# Designing a Binder Against a Thioesterase-like Protein: A Walk Through the Mutants

Our target is a thioesterase-like superfamily protein from *Neisseria musculi*; the sequence shown may be one domain of it. The binder is a minibinder of 83 residues.

Target sequence: MTRIPIRNYHLDGYGHVNNARYLEFFEEARWNFFGQHRLLPLPEGIILVVARIDIRYLSAAREGQTLAVDTRVRAASERRVMLEQTARCAENGRAAAQAAVTLASVCAESGAAADLPFEFAALLSRQLYRQPAAQACADNKTI

Starting design: RRRPFARLKLIAKVRREGDRLVVRVWAEDDEGLIWALGQASFPASDLARLEPAIIDTYRAFAEENPEFANPTNLTVEIDADLN

This is the structural model for those sequences.
Amino acid sequence: MTRIPIRNYHLDGYGHVNNARYLEFFEEARWNFFGQHRLLPLPEGIILVVARIDIRYLSAAREGQTLAVDTRVRAASERRVMLEQTARCAENGRAAAQAAVTLASVCAESGAAADLPFEFAALLSRQLYRQPAAQACADNKTI
Amino acid sequence: RRRPFARLKLIAKVRREGDRLVVRVWAEDDEGLIWALGQASFPASDLARLEPAIIDTYRAFAEENPEFANPTNLTVEIDADLN
């Protein structure tokens, strides 16, 4: 869980959080998630880079509110980690945005695709969350 | 052309140029038109800069072009051939 107080510089001209800021909030939350679950440092010579993000914007957030960003692992394989991230207003519980994120494992030096070491993939699998039947997020199925 | 887009797809194409990476960012709007948003460059040794560079490029463009600022759905797709 990452908590982000909404500040004036986050806002658009309508007093709502700028949609581009959610990309920043989700990035910060992913780093915090990895740190909190002892997934940092990444394996030697490996980095995770975003291959795809799909965001759905659900409700506005305003200055003085706090976003609570939850990050969950939805799938992990040798080369990909799929995350679900939800930013909720802490004051009223409303979801402001939800993202499906695909991370690709690459060689830090070359940028070429690289397999995650088995031990690291096992750590990720401990973070897997099975979705309740009423909340379907099936991002780990794409071909 | 001033109406907010409901859906945007950002397409970031990454190319290695010597010891630097160049990322060029386009958007496909919900009518299928393609817009050039901008580009950024950073050291190839610092791949962690890729996502921030894409985000900053999009944010800067959206500040000047409000119809891009608040889609209901945003997809970011990174098309990298780093060889």

Everything said here about structure and binding is computed, and none of it has been measured.

Let's look at how the starting design sits in its model. Two parts of the binder do most of the touching. Its helix lies against the target's helical surface: L47 packs on target I47 and A108, I55 on L23 and E24, and Y58 on A20 and L23. Charges line the same helix. Binder E51 forms a salt bridge with target R30, and binder R59 forms one with target E24.

The second part is the binder's last strand, which runs alongside a target strand. Binder L74, V76 and I78 share backbone hydrogen bonds with target I55, I53 and A51, while binder E77 makes a salt bridge with target R52. Between helix and strand, a loop around N70 and P71 meets target N19.

Each mutant is compared with the working design, meaning the best so far. Try guessing each result before I give it.

## 1. A80V

The first edit is in the loop after the last strand. A80 has no steady contact with the target, and the edit gives it a larger, greasy side chain.

It is A80V whose predicted consequences we see first: binding holds. V80 now packs on target V49, but one small contact at the edge is probably too little to matter by itself. The working design stays as it was.

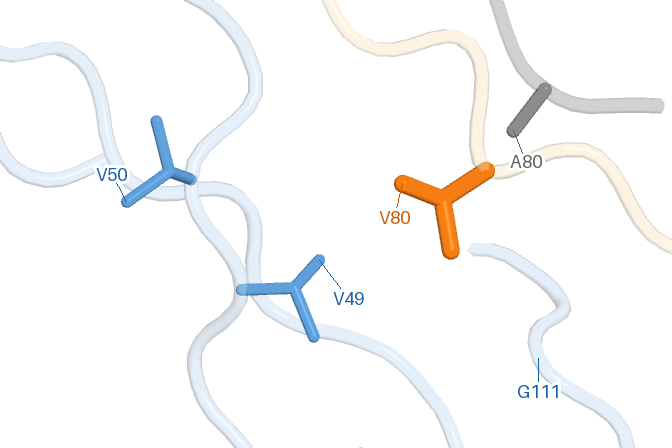
Close-up of A80V with target residues V49, V50 and G111; the old side chain is gray, the new one orange and the target blue. The close-ups each come from a single predicted structure, whose polar contacts are dashed; a bond that most other predictions lack is treated as absent in the text.

## 2. I55V + Y58F + A69T + T72V

Two edits are on the helix, where I55 packs on target L23 and E24, and Y58 on A20 and L23. Two are in the loop: A69 only grazes target N18 and N19, and T72 pairs with Y57 through its backbone.

The sequence containing all four is predicted to bind the target with unchanged tightness. V55 keeps both its partners, F58 keeps A20, T69 gains a backbone hydrogen bond to N19, and V72 keeps its backbone pairing. These swaps largely preserve size and greasiness, which likely explains the small effect. None is carried forward.

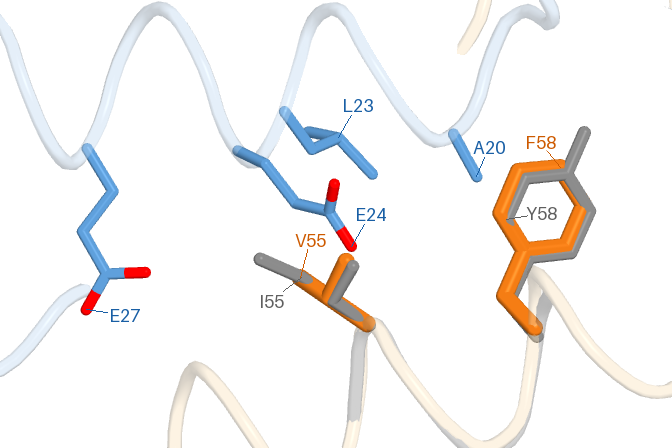
Close-up of I55V and Y58F with target residues A20, L23, E24 and E27.

## 3. E64P

E64 sits in a loop after the helix, without a steady target contact. The edit replaces a flexible, charged residue with rigid proline.

Against the target, E64P makes for a worse binder, by prediction. The model gives no trustworthy placement for this mutant, and E64 had no contact to lose, so the contacts don't explain the drop. The working design is unchanged.

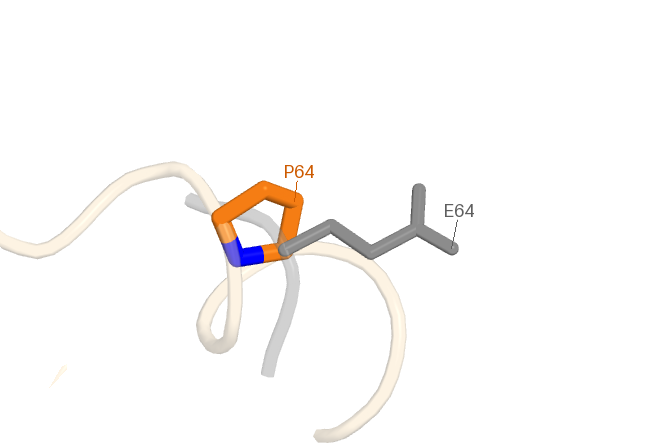
Close-up of E64P, with no target residue close enough to be drawn.

## 4. P71L

P71 is in the loop before the last strand, and its backbone hydrogen-bonds to target N19. Leucine is bulkier and less rigid.

With P71L, the binder is predicted to rank alongside the working design. L71 turns to pack on target Y57, and N70 lets go of N19. The backbone of neighboring A69 picks up a bond to N19, so the losses and gains may roughly cancel. The edit is not kept.

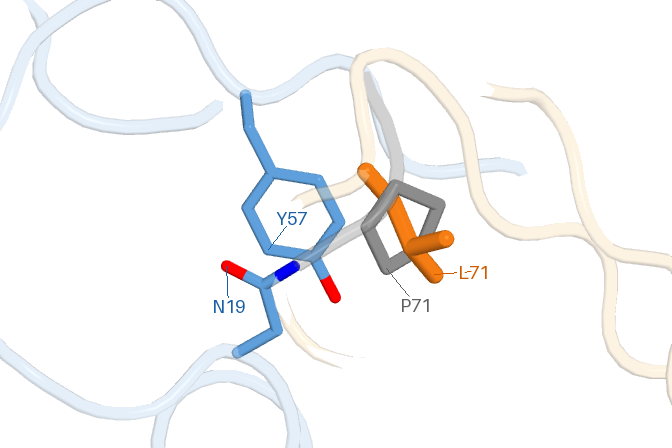
Close-up of P71L with target residues N19 and Y57.

## 5. E77T + A80V

A80V returns, now with an edit on the last strand. E77 makes a salt bridge with target R52; threonine is shorter and uncharged.

Introducing the pair into the binder raises its predicted affinity for the target. T77 packs on R52 without the salt bridge, and V80 just grazes G111. Since A80V alone changed little, E77T, or the two together, probably matters. Threonine suits a strand well, which may help, though the contacts don't settle it. Both edits join the working design.

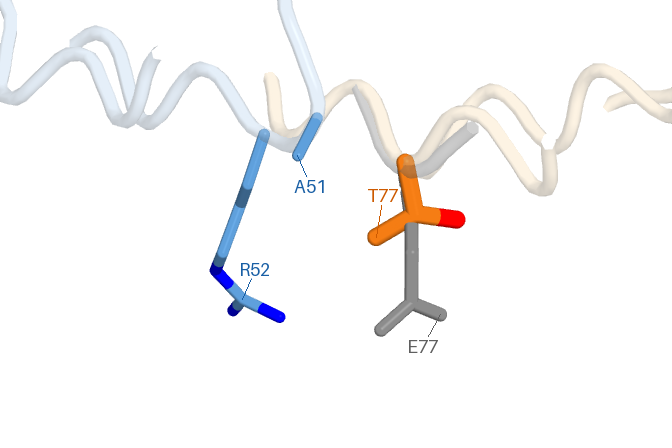
Close-up of E77T with target residues A51 and R52.

## 6. E51R + R59M + P66V + I78P

This mutant changes both main surfaces. On the helix, E51 bridges to target R30, and R59 to target E24. In a loop, P66 packs on target Y14. On the last strand, I78 packs on V50 and pairs with A51 through its backbone.

The predicted binding outlook for this set is strongly negative. The model finds no dependable placement for the mutant. Arginine at 51 would face target R30 with a matching charge, and proline can't supply a backbone hydrogen at 78; either could hurt, but the edits came together. All four are dropped.

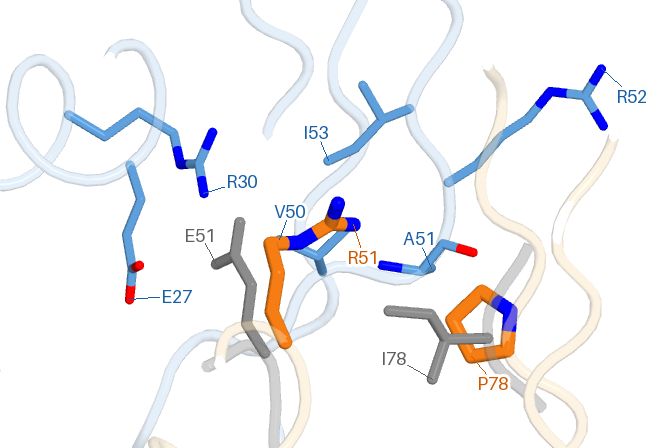
Close-up of E51R and I78P, laid onto the earlier design's pose, with target residues E27, R30, V50, A51, R52 and I53.

## 7. L33D + S45D + I54V + E64P

None of these four positions has a steady target contact. L33 is on a strand, S45 in a loop, I54 on the helix, and E64P is an edit we have met before.

It is this set of four whose consequences are predicted next: binding improves. The new residues don't touch the target steadily either, and V76 loses its packing on I53, so the contacts don't explain the gain. Nor can we say which edit helps. E64P looked harmful alone in the starting design, yet it is tolerated in this company. All four are carried forward.

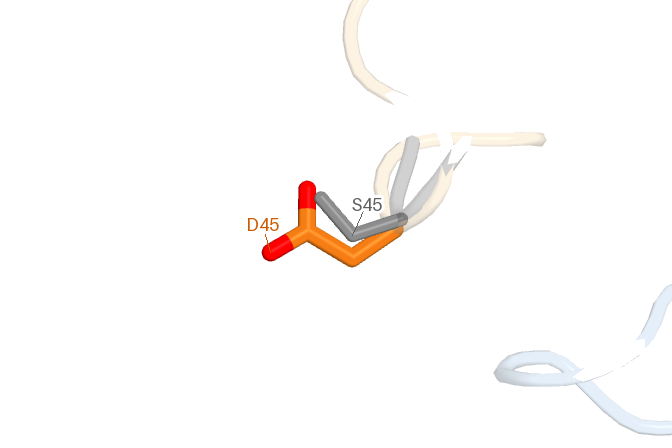
Close-up of S45D, with no target residue close enough to be drawn.

## 8. E51Q

Here is a single edit on the helix. E51 packs on target E27 and V50 and holds R30 in a salt bridge. Glutamine has nearly the same shape but no charge.

The sequence containing E51Q is predicted to bind the target much more loosely. Q51 still hydrogen-bonds to R30 and packs on V50, so the missing negative charge is the likely culprit. Contacts from P52, I55 and Y58 also thin out. The working design keeps E51.

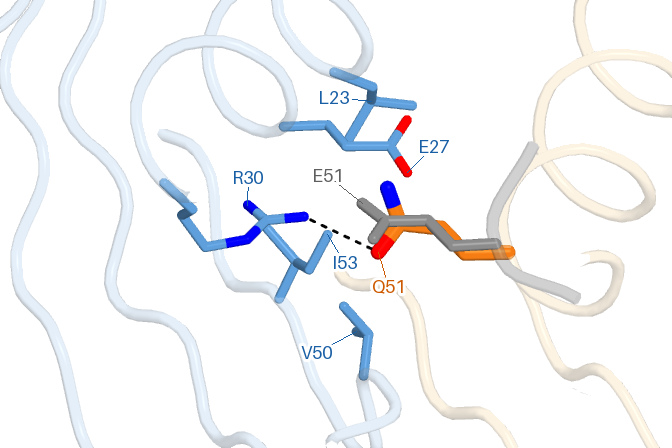
Close-up of E51Q with target residues L23, E27, R30, V50 and I53.

## 9. V76A

V76 is on the last strand, packing on target L23 and pairing with I53 through its backbone. The edit trims the side chain.

Against the target, V76A makes for a worse binder in the predictions. A76 keeps the backbone pairing but loses L23, and V80 loses V49. Less greasy surface is probably buried. V76 stays.

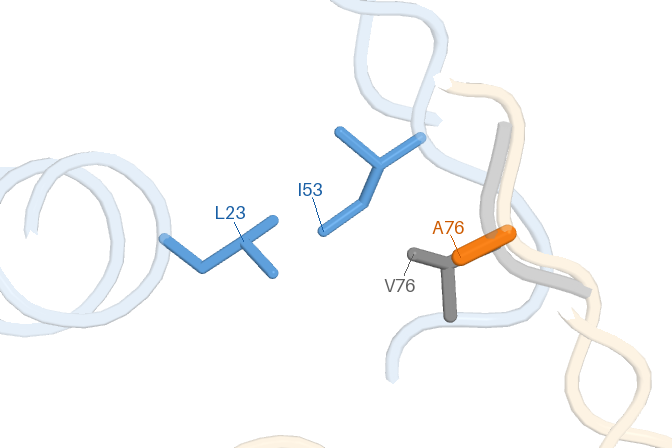
Close-up of V76A with target residues L23 and I53.

## 10. Y58L + V80I

On the helix, Y58 packs on target N19, A20 and L23. In the end loop, V80 packs on V49.

With this pair, the binder is predicted to rank below the working design. The whole pose shifts. I80 gains packing on V50 and A51 plus a backbone pairing with A51, but L58 merely brushes L23. Losing the aromatic ring may outweigh those gains, though the pair can't be separated here. Neither edit is kept.

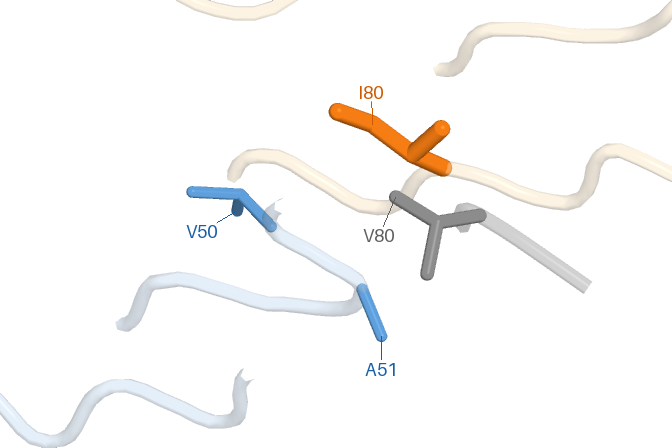
Close-up of V80I, with the old binder laid onto the new pose, and target residues V50 and A51.

## 11. R16S + E51K + D56E + L74A

R16, on the first strand, hydrogen-bonds through its side chain to the backbone of target E109. E51 bridges to R30, D56 sits near the like-charged E24, and L74 packs on L23 and I55.

Introducing these four edits greatly lowers the binder's predicted affinity for the target. No reliable placement emerges. Lysine at 51 would put a positive charge near R30, a plausible contributor, but the blame can't be divided. The working design is unchanged.

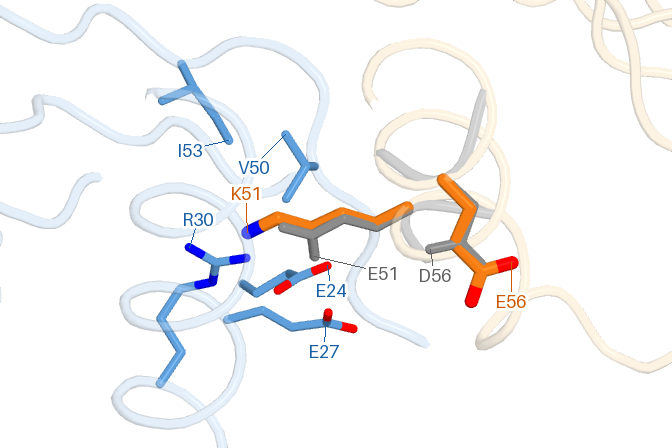
Close-up of E51K and D56E, laid onto the earlier design's pose, with target residues E24, E27, R30, V50 and I53.

## 12. T72I

T72 is in the loop leading into the last strand and pairs with target Y57 through its backbone. Isoleucine is larger and greasier.

The predicted binding outlook for T72I is neutral. I72 keeps the same backbone pairing, which likely explains why the side chain matters little. T72 remains.

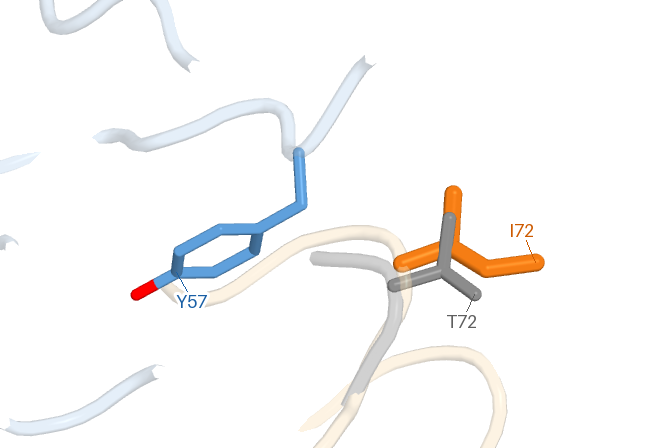
Close-up of T72I with target residue Y57.

## 13. A48L + R59F

Both edits are on the helix. A48 only skims target I47, while R59 packs on A20 and makes a salt bridge with E24.

It is this pair whose consequences are predicted here: binding worsens greatly. The model offers no dependable pose. Phenylalanine can't replace arginine's charge opposite E24, and leucine may be too bulky at 48, but the two effects are not isolated. Both edits are dropped.

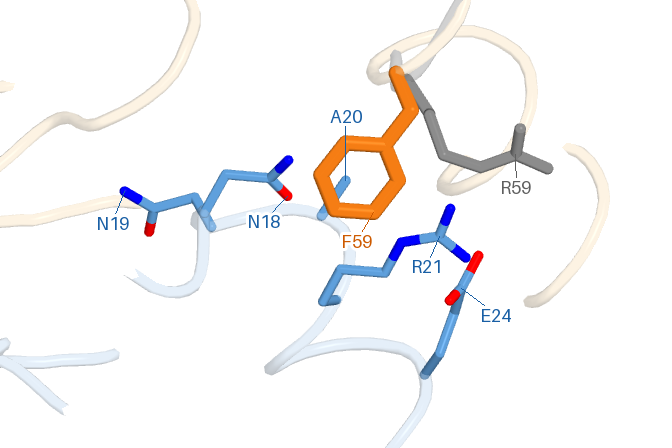
Close-up of R59F, laid onto the earlier design's pose, with target residues N18, N19, A20, R21 and E24.

## 14. P71A

We return to the loop, where P71's backbone hydrogen-bonds to target N19. Alanine is small and less rigid than proline.

The sequence containing P71A is predicted to bind the target much more tightly. A71 keeps the bond to N19, Y58 gains a hydrogen bond to N19, and L74 now packs on Y57 instead of I55. A small residue may let the loop settle without giving up its own N19 contact, as leucine did. P71A is carried forward.

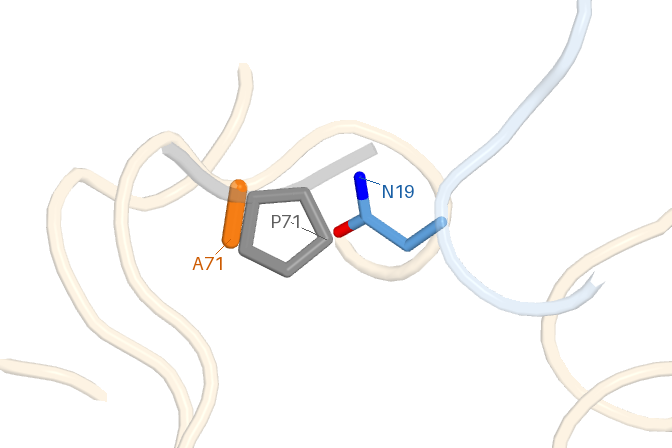
Close-up of P71A with target residue N19.

## 15. R59M

This edit tests R59 alone. R59 packs on target A20, bridges to E24 and lies near the like-charged R21. Methionine is long but uncharged.

Against the target, R59M makes for a worse binder, again by prediction. M59 packs on A20, R21 and E24, yet the salt bridge is gone, and Y58 loses its contacts with N19. Packing alone apparently doesn't replace the charge. R59 stays.

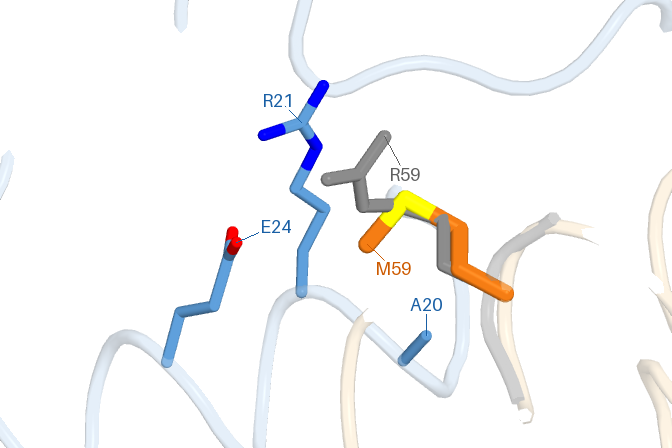
Close-up of R59M with target residues A20, R21 and E24.

## 16. R1Y + E51V

R1, at the start of the chain, has no steady target contact. E51 again holds target R30 and packs on E27 and V50.

With this pair, the binder is predicted to rank below the working design. Y1 touches nothing steadily, and V51 keeps only V50. Losing the negative charge opposite R30 is the likely reason, in line with E51Q, though R1Y came along too. Neither edit is kept.

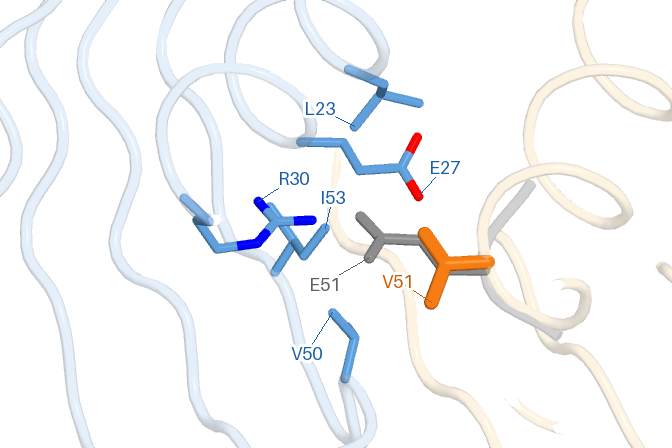
Close-up of E51V with target residues L23, E27, R30, V50 and I53.

## The best design, and what this target wants

The best design is the one carrying L33D, S45D, I54V, E64P, P71A, E77T and A80V. It is predicted to bind far better than the start.

Final design: RRRPFARLKLIAKVRREGDRLVVRVWAEDDEGDIWALGQASFPADDLARLEPAVIDTYRAFAEPNPEFANATNLTVTIDVDLN

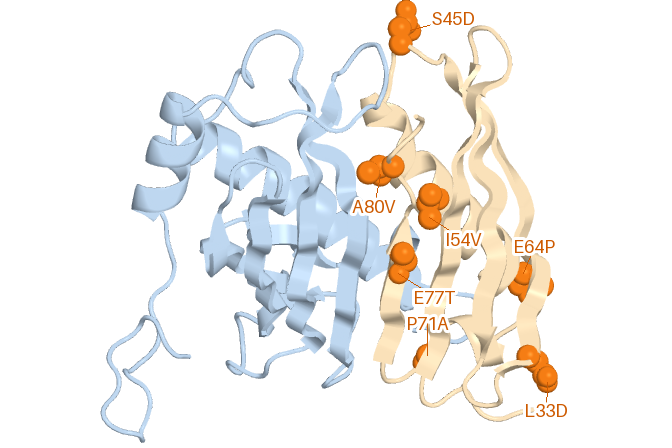
The whole final complex, target pale blue and binder pale orange, with the side chains that differ from the start as orange spheres.

On the helix, the predictions favor a negative charge at 51 to meet target R30; even the near-identical glutamine looks costly. They favor a positive charge at 59 to meet target E24, since methionine alone does worse. At 58, an aromatic residue seems wise: phenylalanine is tolerated within a neutral set, while leucine appears in a weaker pair.

On the last strand, keep a greasy side chain at 76 that is larger than alanine. L74 and I78 also pack and pair there, but they were changed only within failing groups, so caution is better than certainty. At 77, the salt bridge to R52 seems dispensable, as threonine arrived with a predicted gain alongside A80V.

In the loop, position 71 favors small alanine over proline, while leucine brought no gain over proline. Position 72 tolerates greasy side chains, probably because its backbone makes the contact.

Avoid reversing charges opposite R30, and be wary of proline within the pairing strand. Finally, residues far from the target can matter too: four such edits together brought a predicted gain that the contacts cannot explain.